A nanobody against transcription factor E, mutation by mutation

Target, transcription factor E of Methanococcus aeolicus: MLNNPIIQQVLLEILGDDINGFNVLEALTELTEVTDDEISRQLDLKLNTVRKLLYKLYDARLVDYNREKDEETNWYSYTWRATFTKLPGVVKKRMEQLLIDLKEQLEVEENTLFFYCPRCEFKYSFDEAIDYGFRCSQCNGVLKEYNNKNDILMIKNQIKIIEEELALNPLFS

Starting nanobody: QLQLVESGGGLVQAGGSMRLSCAASFNISFFTVGWHRQAPGKQRELVAKIFGGITDYADSVKGRFTISRDNTKNTVYLQMNSLKVEDTAVYYCAATFLFKPLRYWGQGTQVTVSS

Computed backbone of the complex, before any changes:
């Protein structure tokens, strides 16, 4: 599951590129039920950091916990686990949104005349180029017409990859 | 850490060739990977980018530079031929996941072309 490169990057995006959050989730997918202290020792992270990460993962519906009361001491103990039944749905939903975003970008790229600054690499729509007098907003250089054919091909390929992952990965069926 | 590390830069005479490498610590199969360069006192500019089998080049380097990738090594290359003094710059590798605005950057490698 987590060794799929697309799923890894989608999870990182959900977590705001928080590699420690991803590593906590990965540890939970490899272990059964563990305490925050066990995770702290395994990943060499401070306990408070692990607790914040676990609540972040819980809010994202990627982990759950069990609570047990020790009848002798009346203290509660918590064990954490990855939500294997919910995790594919969370990833699928984010991938579907990514696909919507790519298709919207494709529509823009196919239906807009573009200009660009050769020095700054910034691309401008026709309306933006008019607003800047066909000058780069950073370096004041003259804008050139931009042939975005390769950008369109790249976006189409990206859409195809996401569509195929959604259709063919058994985790999403 | 999610890192890109450039290598292969150095000193070369005009008309010469050089190959830069960008090694990623993560799988870059679904990233658009590009090379940018920045000469002293100038702004950073895109040189080349690649996604899958699709490449794109700045007009100033078309026909002289070739971007390629080796997915088995998580590495992207820039082959630079017929180098000119104006190609002198720090070259940076950048990777972008599926057209998202977030971009990972390397530390850069110096290329110096002497006359």
């Amino acid at each position: 599951m987590l060794n799929n490169p697309i799923i890894q990057q989608v999870l990182l995006e959900i977590l705001g590129d928080d590699i420690n959050g991803f590593n906590v989730l990965e540890a939970l997918t490899e272990l059964t039920e563990v305490t925050d202290d066990e995770i702290s020792r395994q990943l060499d992270l401070k306990l408070n950091t692990v607790r914040k990460l676990l609540y972040k993962l819980y809010d994202a519906r990627l982990v759950d916990y069990n609570r047990e009361k020790d009848e002798e001491t009346n203290w509660y103990s918590y064990t954490w686990r990855a939500t294997f039944t919910k995790l594919p749905g969370v990833v699928k939903k984010r991938m579907e949104q990514l696909l919507i975003d790519l298709k919207e970008q494709l529509e823009v790229e196919e239906n807009t005349l573009f200009f660009y600054c050769p020095r700054c690499e910034f691309k401008y729509s026709f309306d933006e180029a008019i607003d800047y007098g066909f000058r780069c907003s950073q370096c004041n250089g003259v804008l050139k017409e931009y042939n975005n054919k390769n950008d369109i091909l790249m976006i189409k390929n990206q859409i195809k990859i996401i569509e195929e992952e959604l259709a063919l990965n058994p985790l999403f069926s | 850490q999610l890192q890109l590390v450039e290598s292969g830069g150095g000193l070369v005479q005009a008309g010469g060739s050089m190959r830069l490498s960008c090694a990623a610590s993560f799988n870059i199969s679904f990233f658009t990977v590009g090379w940018h360069r920045q000469a002293p006192g100038k702004q950073r500019e895109l040189v080349a980018k690649i996604f899958g089998g699709i490449t794109d080049y700045a007009d100033s380097v078309k026909g002289r530079f070739t971007i390629s990738r080796d997915n088995t090594k998580n590495t992207v290359y820039l082959q630079m031929n017929s180098l000119k003094v104006e190609d002198t710059a720090v070259y940076y590798c950048a990777a972008t996941f599926l057209f998202k605005p977030l971009r990972y950057w390397g530390q850069g490698t110096q290329v110096t072309v002497s006359s």

The site is largely helical, pairing the target's P5–D17 stretch with its N150–I162 stretch and a patch around target L98. The binder's CDR1 meets target P5, I6 and Q9, CDR2 lies against target M154, and CDR3 reaches toward target L98. Numbering is sequential along each chain and follows no antibody scheme. All structures and outcomes here are computed, and none has been measured.

1. The starting design is our baseline, and the first step is K100L. This CDR3 lysine forms salt bridges with target E13 and D101, rests on target L98 and sits near the like charge of target R94. The variant ranks about the same and is not kept. Leucine retains only the contact with target L98, so relief from repulsion may offset the lost bridges.

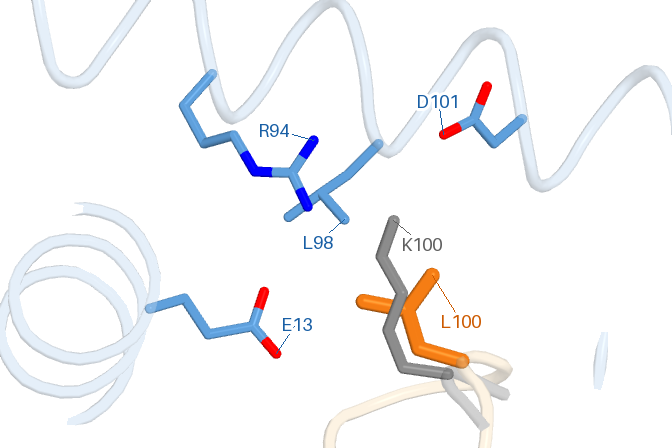
K100L beside target E13, R94, L98 and D101, with the old side chain gray, the new one orange and the target blue. Each close-up shows one of several predicted models, with close polar atoms joined by dashes; the text follows the consensus of the predictions, so the two can differ.

2. F51Y+K100L+L102K adds two mutations to that one. Binder F51 in CDR2 lies against target M154, N157, Q158 and I161, while binder L102 grazes target D17. Again the ranking is level, and the baseline stands. The tyrosine hydrogen-bonds to target N157 but leaves I161, the new leucine touches target E13 and L98, and the new lysine meets target D17. Gains and losses may cancel.

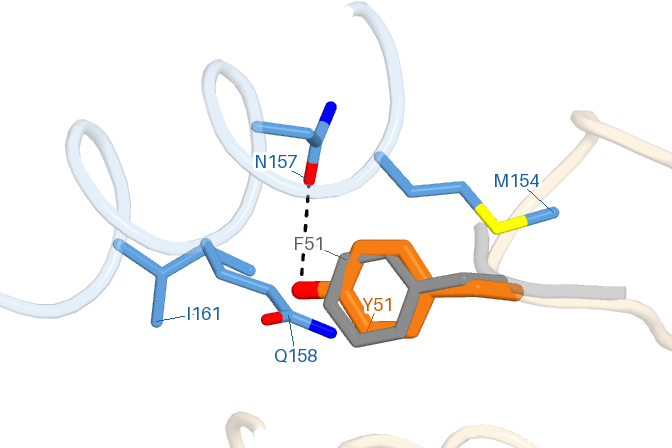
F51Y with target M154, N157, Q158 and I161.

3. N27K+D56R places positive charges in CDR1 and CDR2. Binder N27 rests on target P5, and binder D56 hydrogen-bonds to target N150, close to the acidic D151. The pair ranks far worse and is dropped. No reliable arrangement of the complex emerges, so contacts cannot tell us which mutation is responsible.

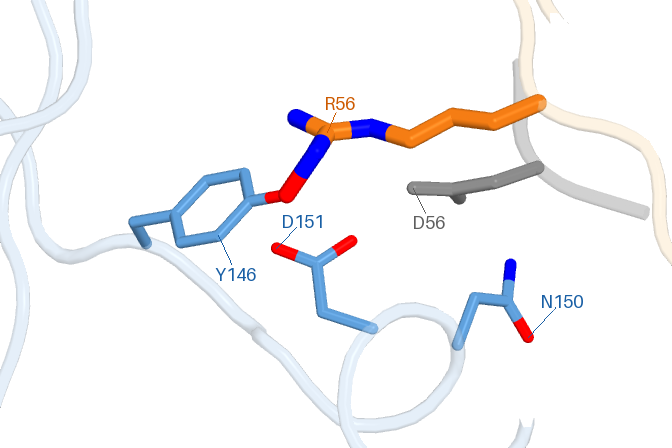
D56R with target Y146, N150 and D151.

4. D56S changes only the aspartate next to target N150 and D151. It is inferior by the score, so aspartate stays. Serine removes the like charge and hydrogen-bonds to target D151, but lets go of N150, and binder K100 loses its bridge to target E13. The hold on target N150 may be worth more than the repulsion costs.

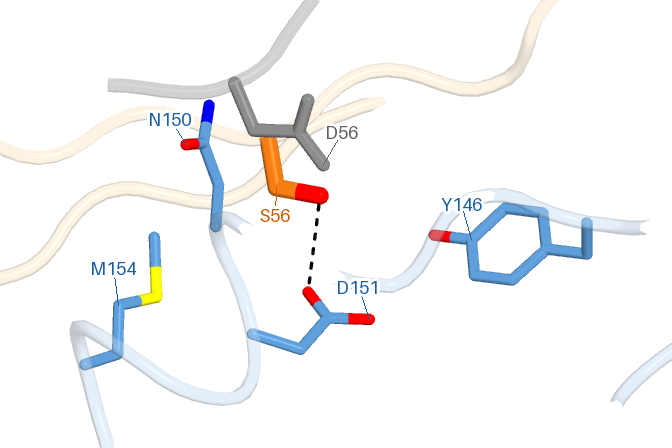
D56S with target Y146, N150, D151 and M154.

5. F31Y+L98Y+F99Y introduces three tyrosines. Binder F31 touches target Q9, binder L98 touches target Q158 and I162, and binder F99 lies on target L102, Q105 and I155. This ranks worse and is set aside. Binder Y31 moves to target P5, binder Y98 takes over the phenylalanine's patch and hydrogen-bonds to target E109, and binder Y99 meets target D101 and Q105. The bridge to target E13 also goes. CDR3 may seat less well with these more polar rings, though no mutation is isolated.

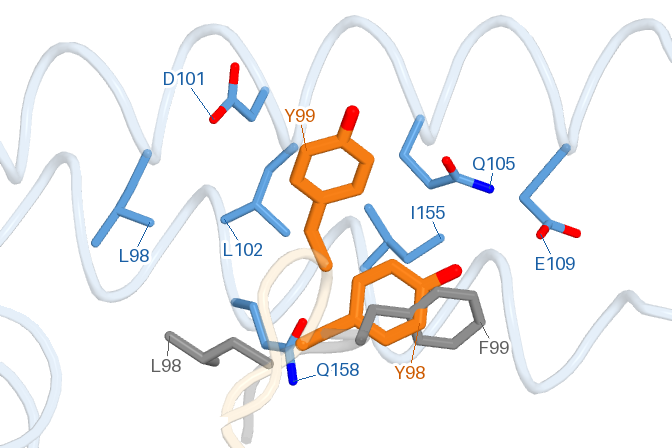
L98Y+F99Y with target D101, L102, Q105, E109, I155 and Q158.

6. F30M alters the CDR1 residue lying on target P5, I6 and I161. It ranks better and becomes the baseline. Methionine keeps both isoleucine contacts, and binder L98 picks up target L102. A flexible hydrophobic chain probably fits this junction of helices more easily than a rigid ring.

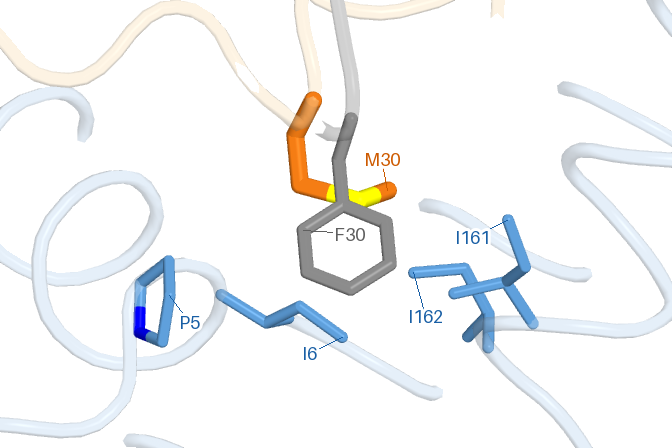
F30M with target P5, I6, I161 and I162.

7. N27Y+F31S changes two more CDR1 residues. Binder N27 now only brushes target P5, and binder F31 leans on target Q9. The result is slightly superior by the score, and both mutations are carried forward. Tyrosine covers target N3, P5 and Q8, with a backbone hydrogen bond to the last, while serine hydrogen-bonds to target Q9. Binder M30 gains a backbone bond to that glutamine too. These bonds may explain the small gain, which cannot be divided between the mutations.

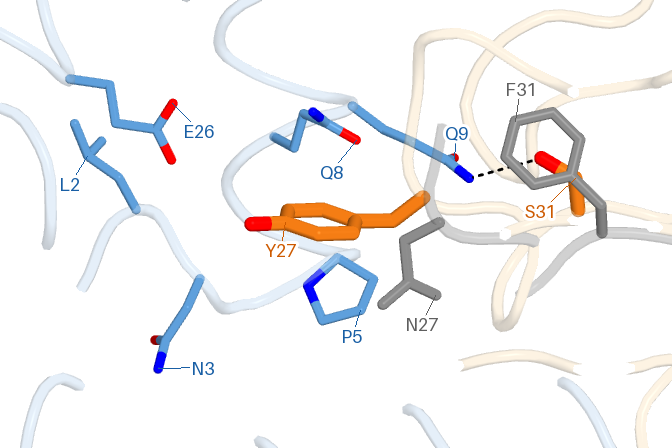
N27Y+F31S with target N3, P5, Q8 and Q9.

8. Y27N+S29D+S31W replaces that tyrosine on target N3, P5 and Q8, the serine bonded to target Q9, and binder S29, which grazes target P5. The ranking hardly moves, leaving the baseline in place. Asparagine and aspartate make only glancing contacts, and binder M30 loses its backbone bond. Tryptophan lies against target Q9, and binder F51 and F97 add contacts, which may compensate.

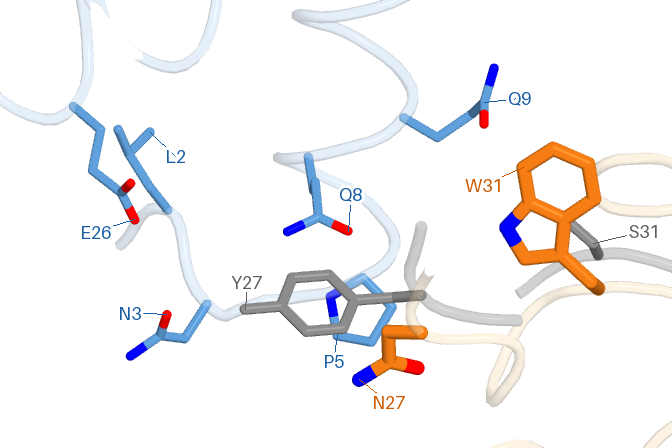
Y27N+S31W with target N3, P5, Q8 and Q9.

9. M30L puts a branched chain where methionine touches target P5, I6 and I161. It ties with the baseline and is not adopted. Leucine loses target I161 but keeps P5, I6 and the backbone bond to Q9, so the two aliphatic residues seem interchangeable here.

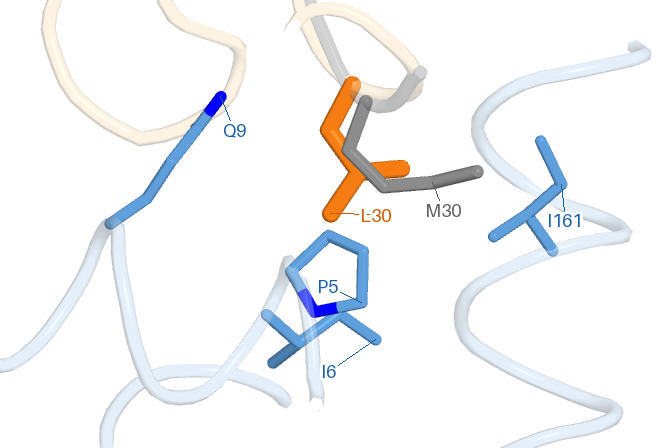
M30L with target P5, I6, Q9 and I161.

10. Y27L+F51Y changes the ring on target N3, P5 and Q8 together with the ring on target M154, Q158 and I161. The variant is far inferior by the score and is discarded. The modelled complex is too uncertain for its contacts to be read. F51Y was tolerated in different company in step 2, so we cannot simply blame its hydroxyl.

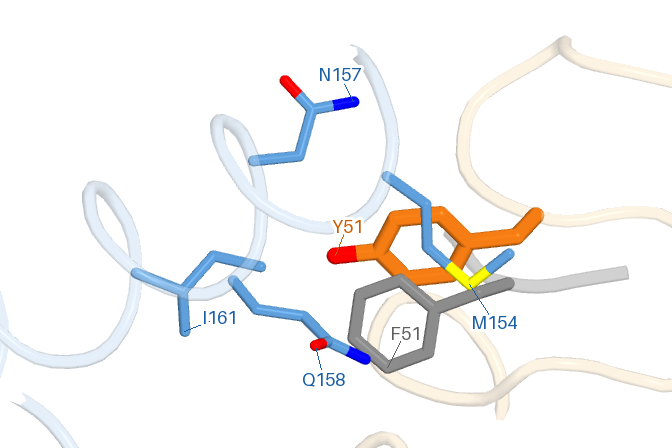
F51Y with target M154, N157, Q158 and I161.

11. Y27N alone removes the ring from target N3, P5 and Q8. It ranks about the same, and the baseline is unchanged. Asparagine only skims target P5 and Q8, while CDR3 gains contacts with target Q9, D17 and I162. The tyrosine's broad contact therefore appears dispensable.

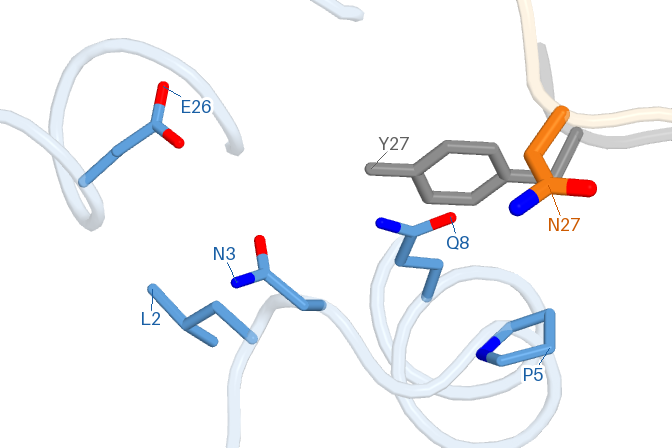
Y27N with target N3, P5 and Q8.

12. Y27N+M30L+R103P combines two CDR1 mutations around target P5 with one at binder R103, a CDR3 residue with no lasting target contact. This ranks better, and all three enter the baseline. Asparagine hydrogen-bonds to target Q8, leucine touches target P5, I6 and I161, and binder K100 settles against target D17. Proline makes no lasting contact either. Since each CDR1 mutation was neutral alone, the gain probably comes from proline shaping CDR3 or from the combination.

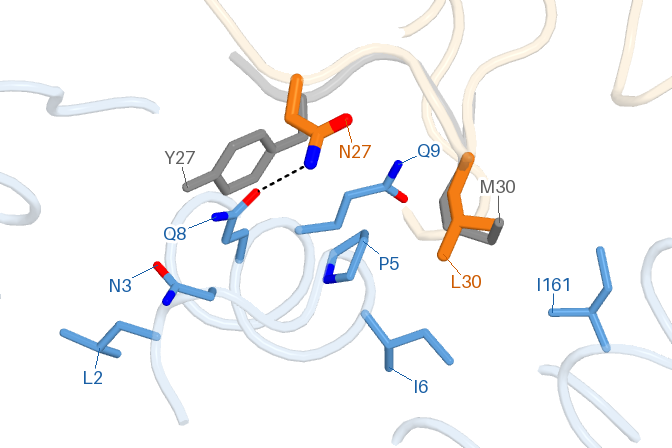
Y27N+M30L with target P5, I6, Q8, Q9 and I161.

13. S29D+L30F changes the serine that skims target P5 and the leucine on target P5, I6 and I161. The pair ranks worse and is not retained. Phenylalanine keeps the same partners, and aspartate rests on target P5 with a backbone bond to Q9. However, binder N27 loses its bond to target Q8, and binder K100 no longer lies against target D17. A poorer fit for the ring would agree with step 6, although the aspartate may contribute.

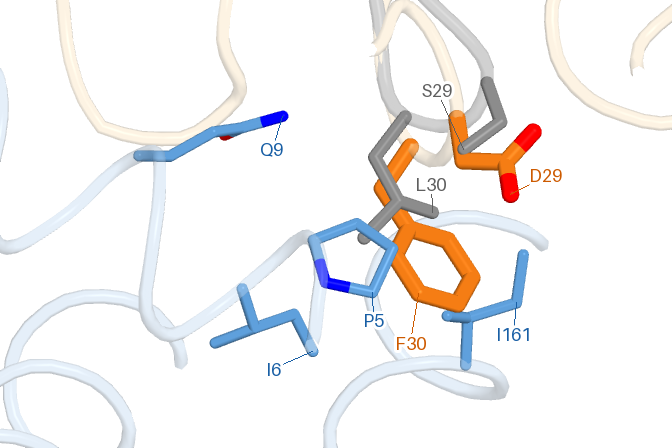
S29D+L30F with target P5, I6, Q9 and I161.

14. S31Q+F51W+I54M spans two loops. Binder S31 now only grazes target Q9, binder F51 covers target M154, N157, Q158 and I161, and binder I54 touches target L153, M154 and N157. The variant ranks far worse, so the baseline holds. It has no dependable placement on the target. Crowding between CDR2 and the helix is plausible, but no contacts are available to support that.

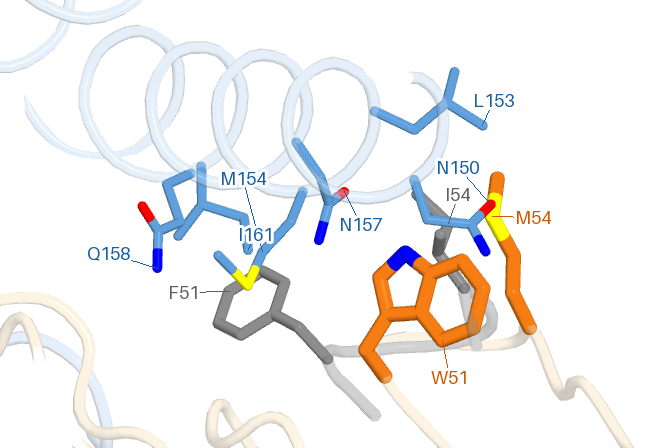
F51W+I54M with target L153, M154, N157, Q158 and I161.

15. I50W enlarges a CDR2 residue that scarcely reaches target M154. It is inferior by the score and is left out. Tryptophan makes no more contact than isoleucine did, while binder I54 trades target N157 for N150 and two hydrogen bonds appear nearby. The contacts do not explain the drop, though the bulky ring may strain the nanobody itself.

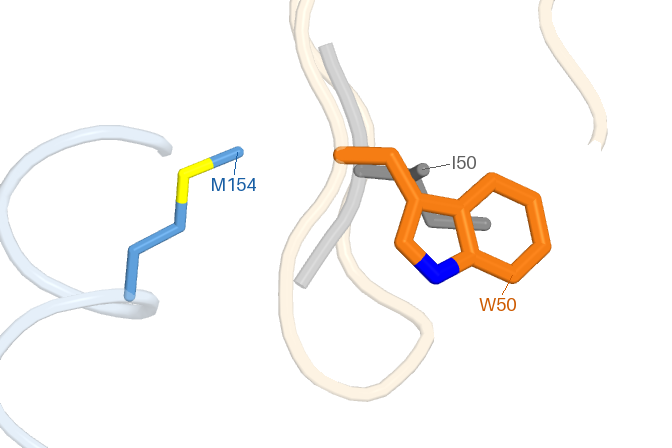
I50W with target M154.

The best design overall comes from step 12: QLQLVESGGGLVQAGGSMRLSCAASFNISLSTVGWHRQAPGKQRELVAKIFGGITDYADSVKGRFTISRDNTKNTVYLQMNSLKVEDTAVYYCAATFLFKPLPYWGQGTQVTVSS

It differs from the start by F30L+F31S+R103P and ranks far better, with a confidently predicted interface.

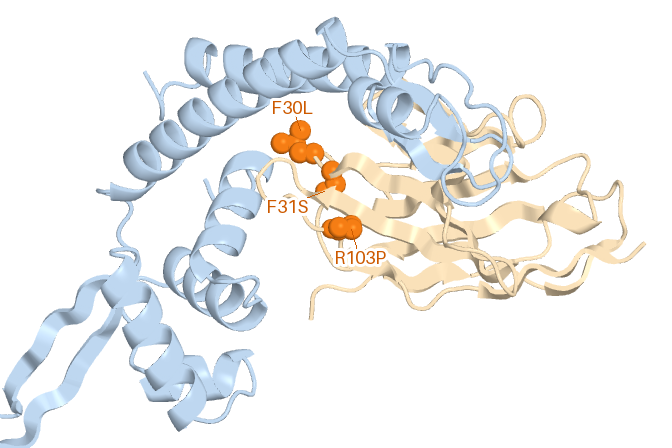
The final complex, with the target pale blue, the binder pale orange and the side chains that differ from the start as orange spheres.

For this target, the predictions favor leucine or methionine over phenylalanine at binder position 30, lying among target P5, I6 and I161 with a backbone bond to Q9. Position 27 accepts asparagine or tyrosine, and a small serine suffices at 31. In CDR2, the favored design keeps binder F51 and I54 as hydrophobic cover around target M154, binder K49 bridged to target D151, and binder D56 bonded to target N150 despite the neighbouring acid.

In its CDR3, binder F97 and L98 flank target Q9, while binder F99 sits among target I6, V10, R94, M95 and L98. Binder K100 and Y104 engage target D17, although the lysine was replaceable in the starting design. Proline at 103 is favored in the combination tried.

The predictions argue against serine at binder position 56 and tryptophan at 50. As combinations, they also disfavor tyrosines at 31, 98 and 99 and S29D+L30F, and they weigh most heavily against N27K+D56R, Y27L+F51Y and S31Q+F51W+I54M, each of which alters CDR1 and the CDR2 contact face together.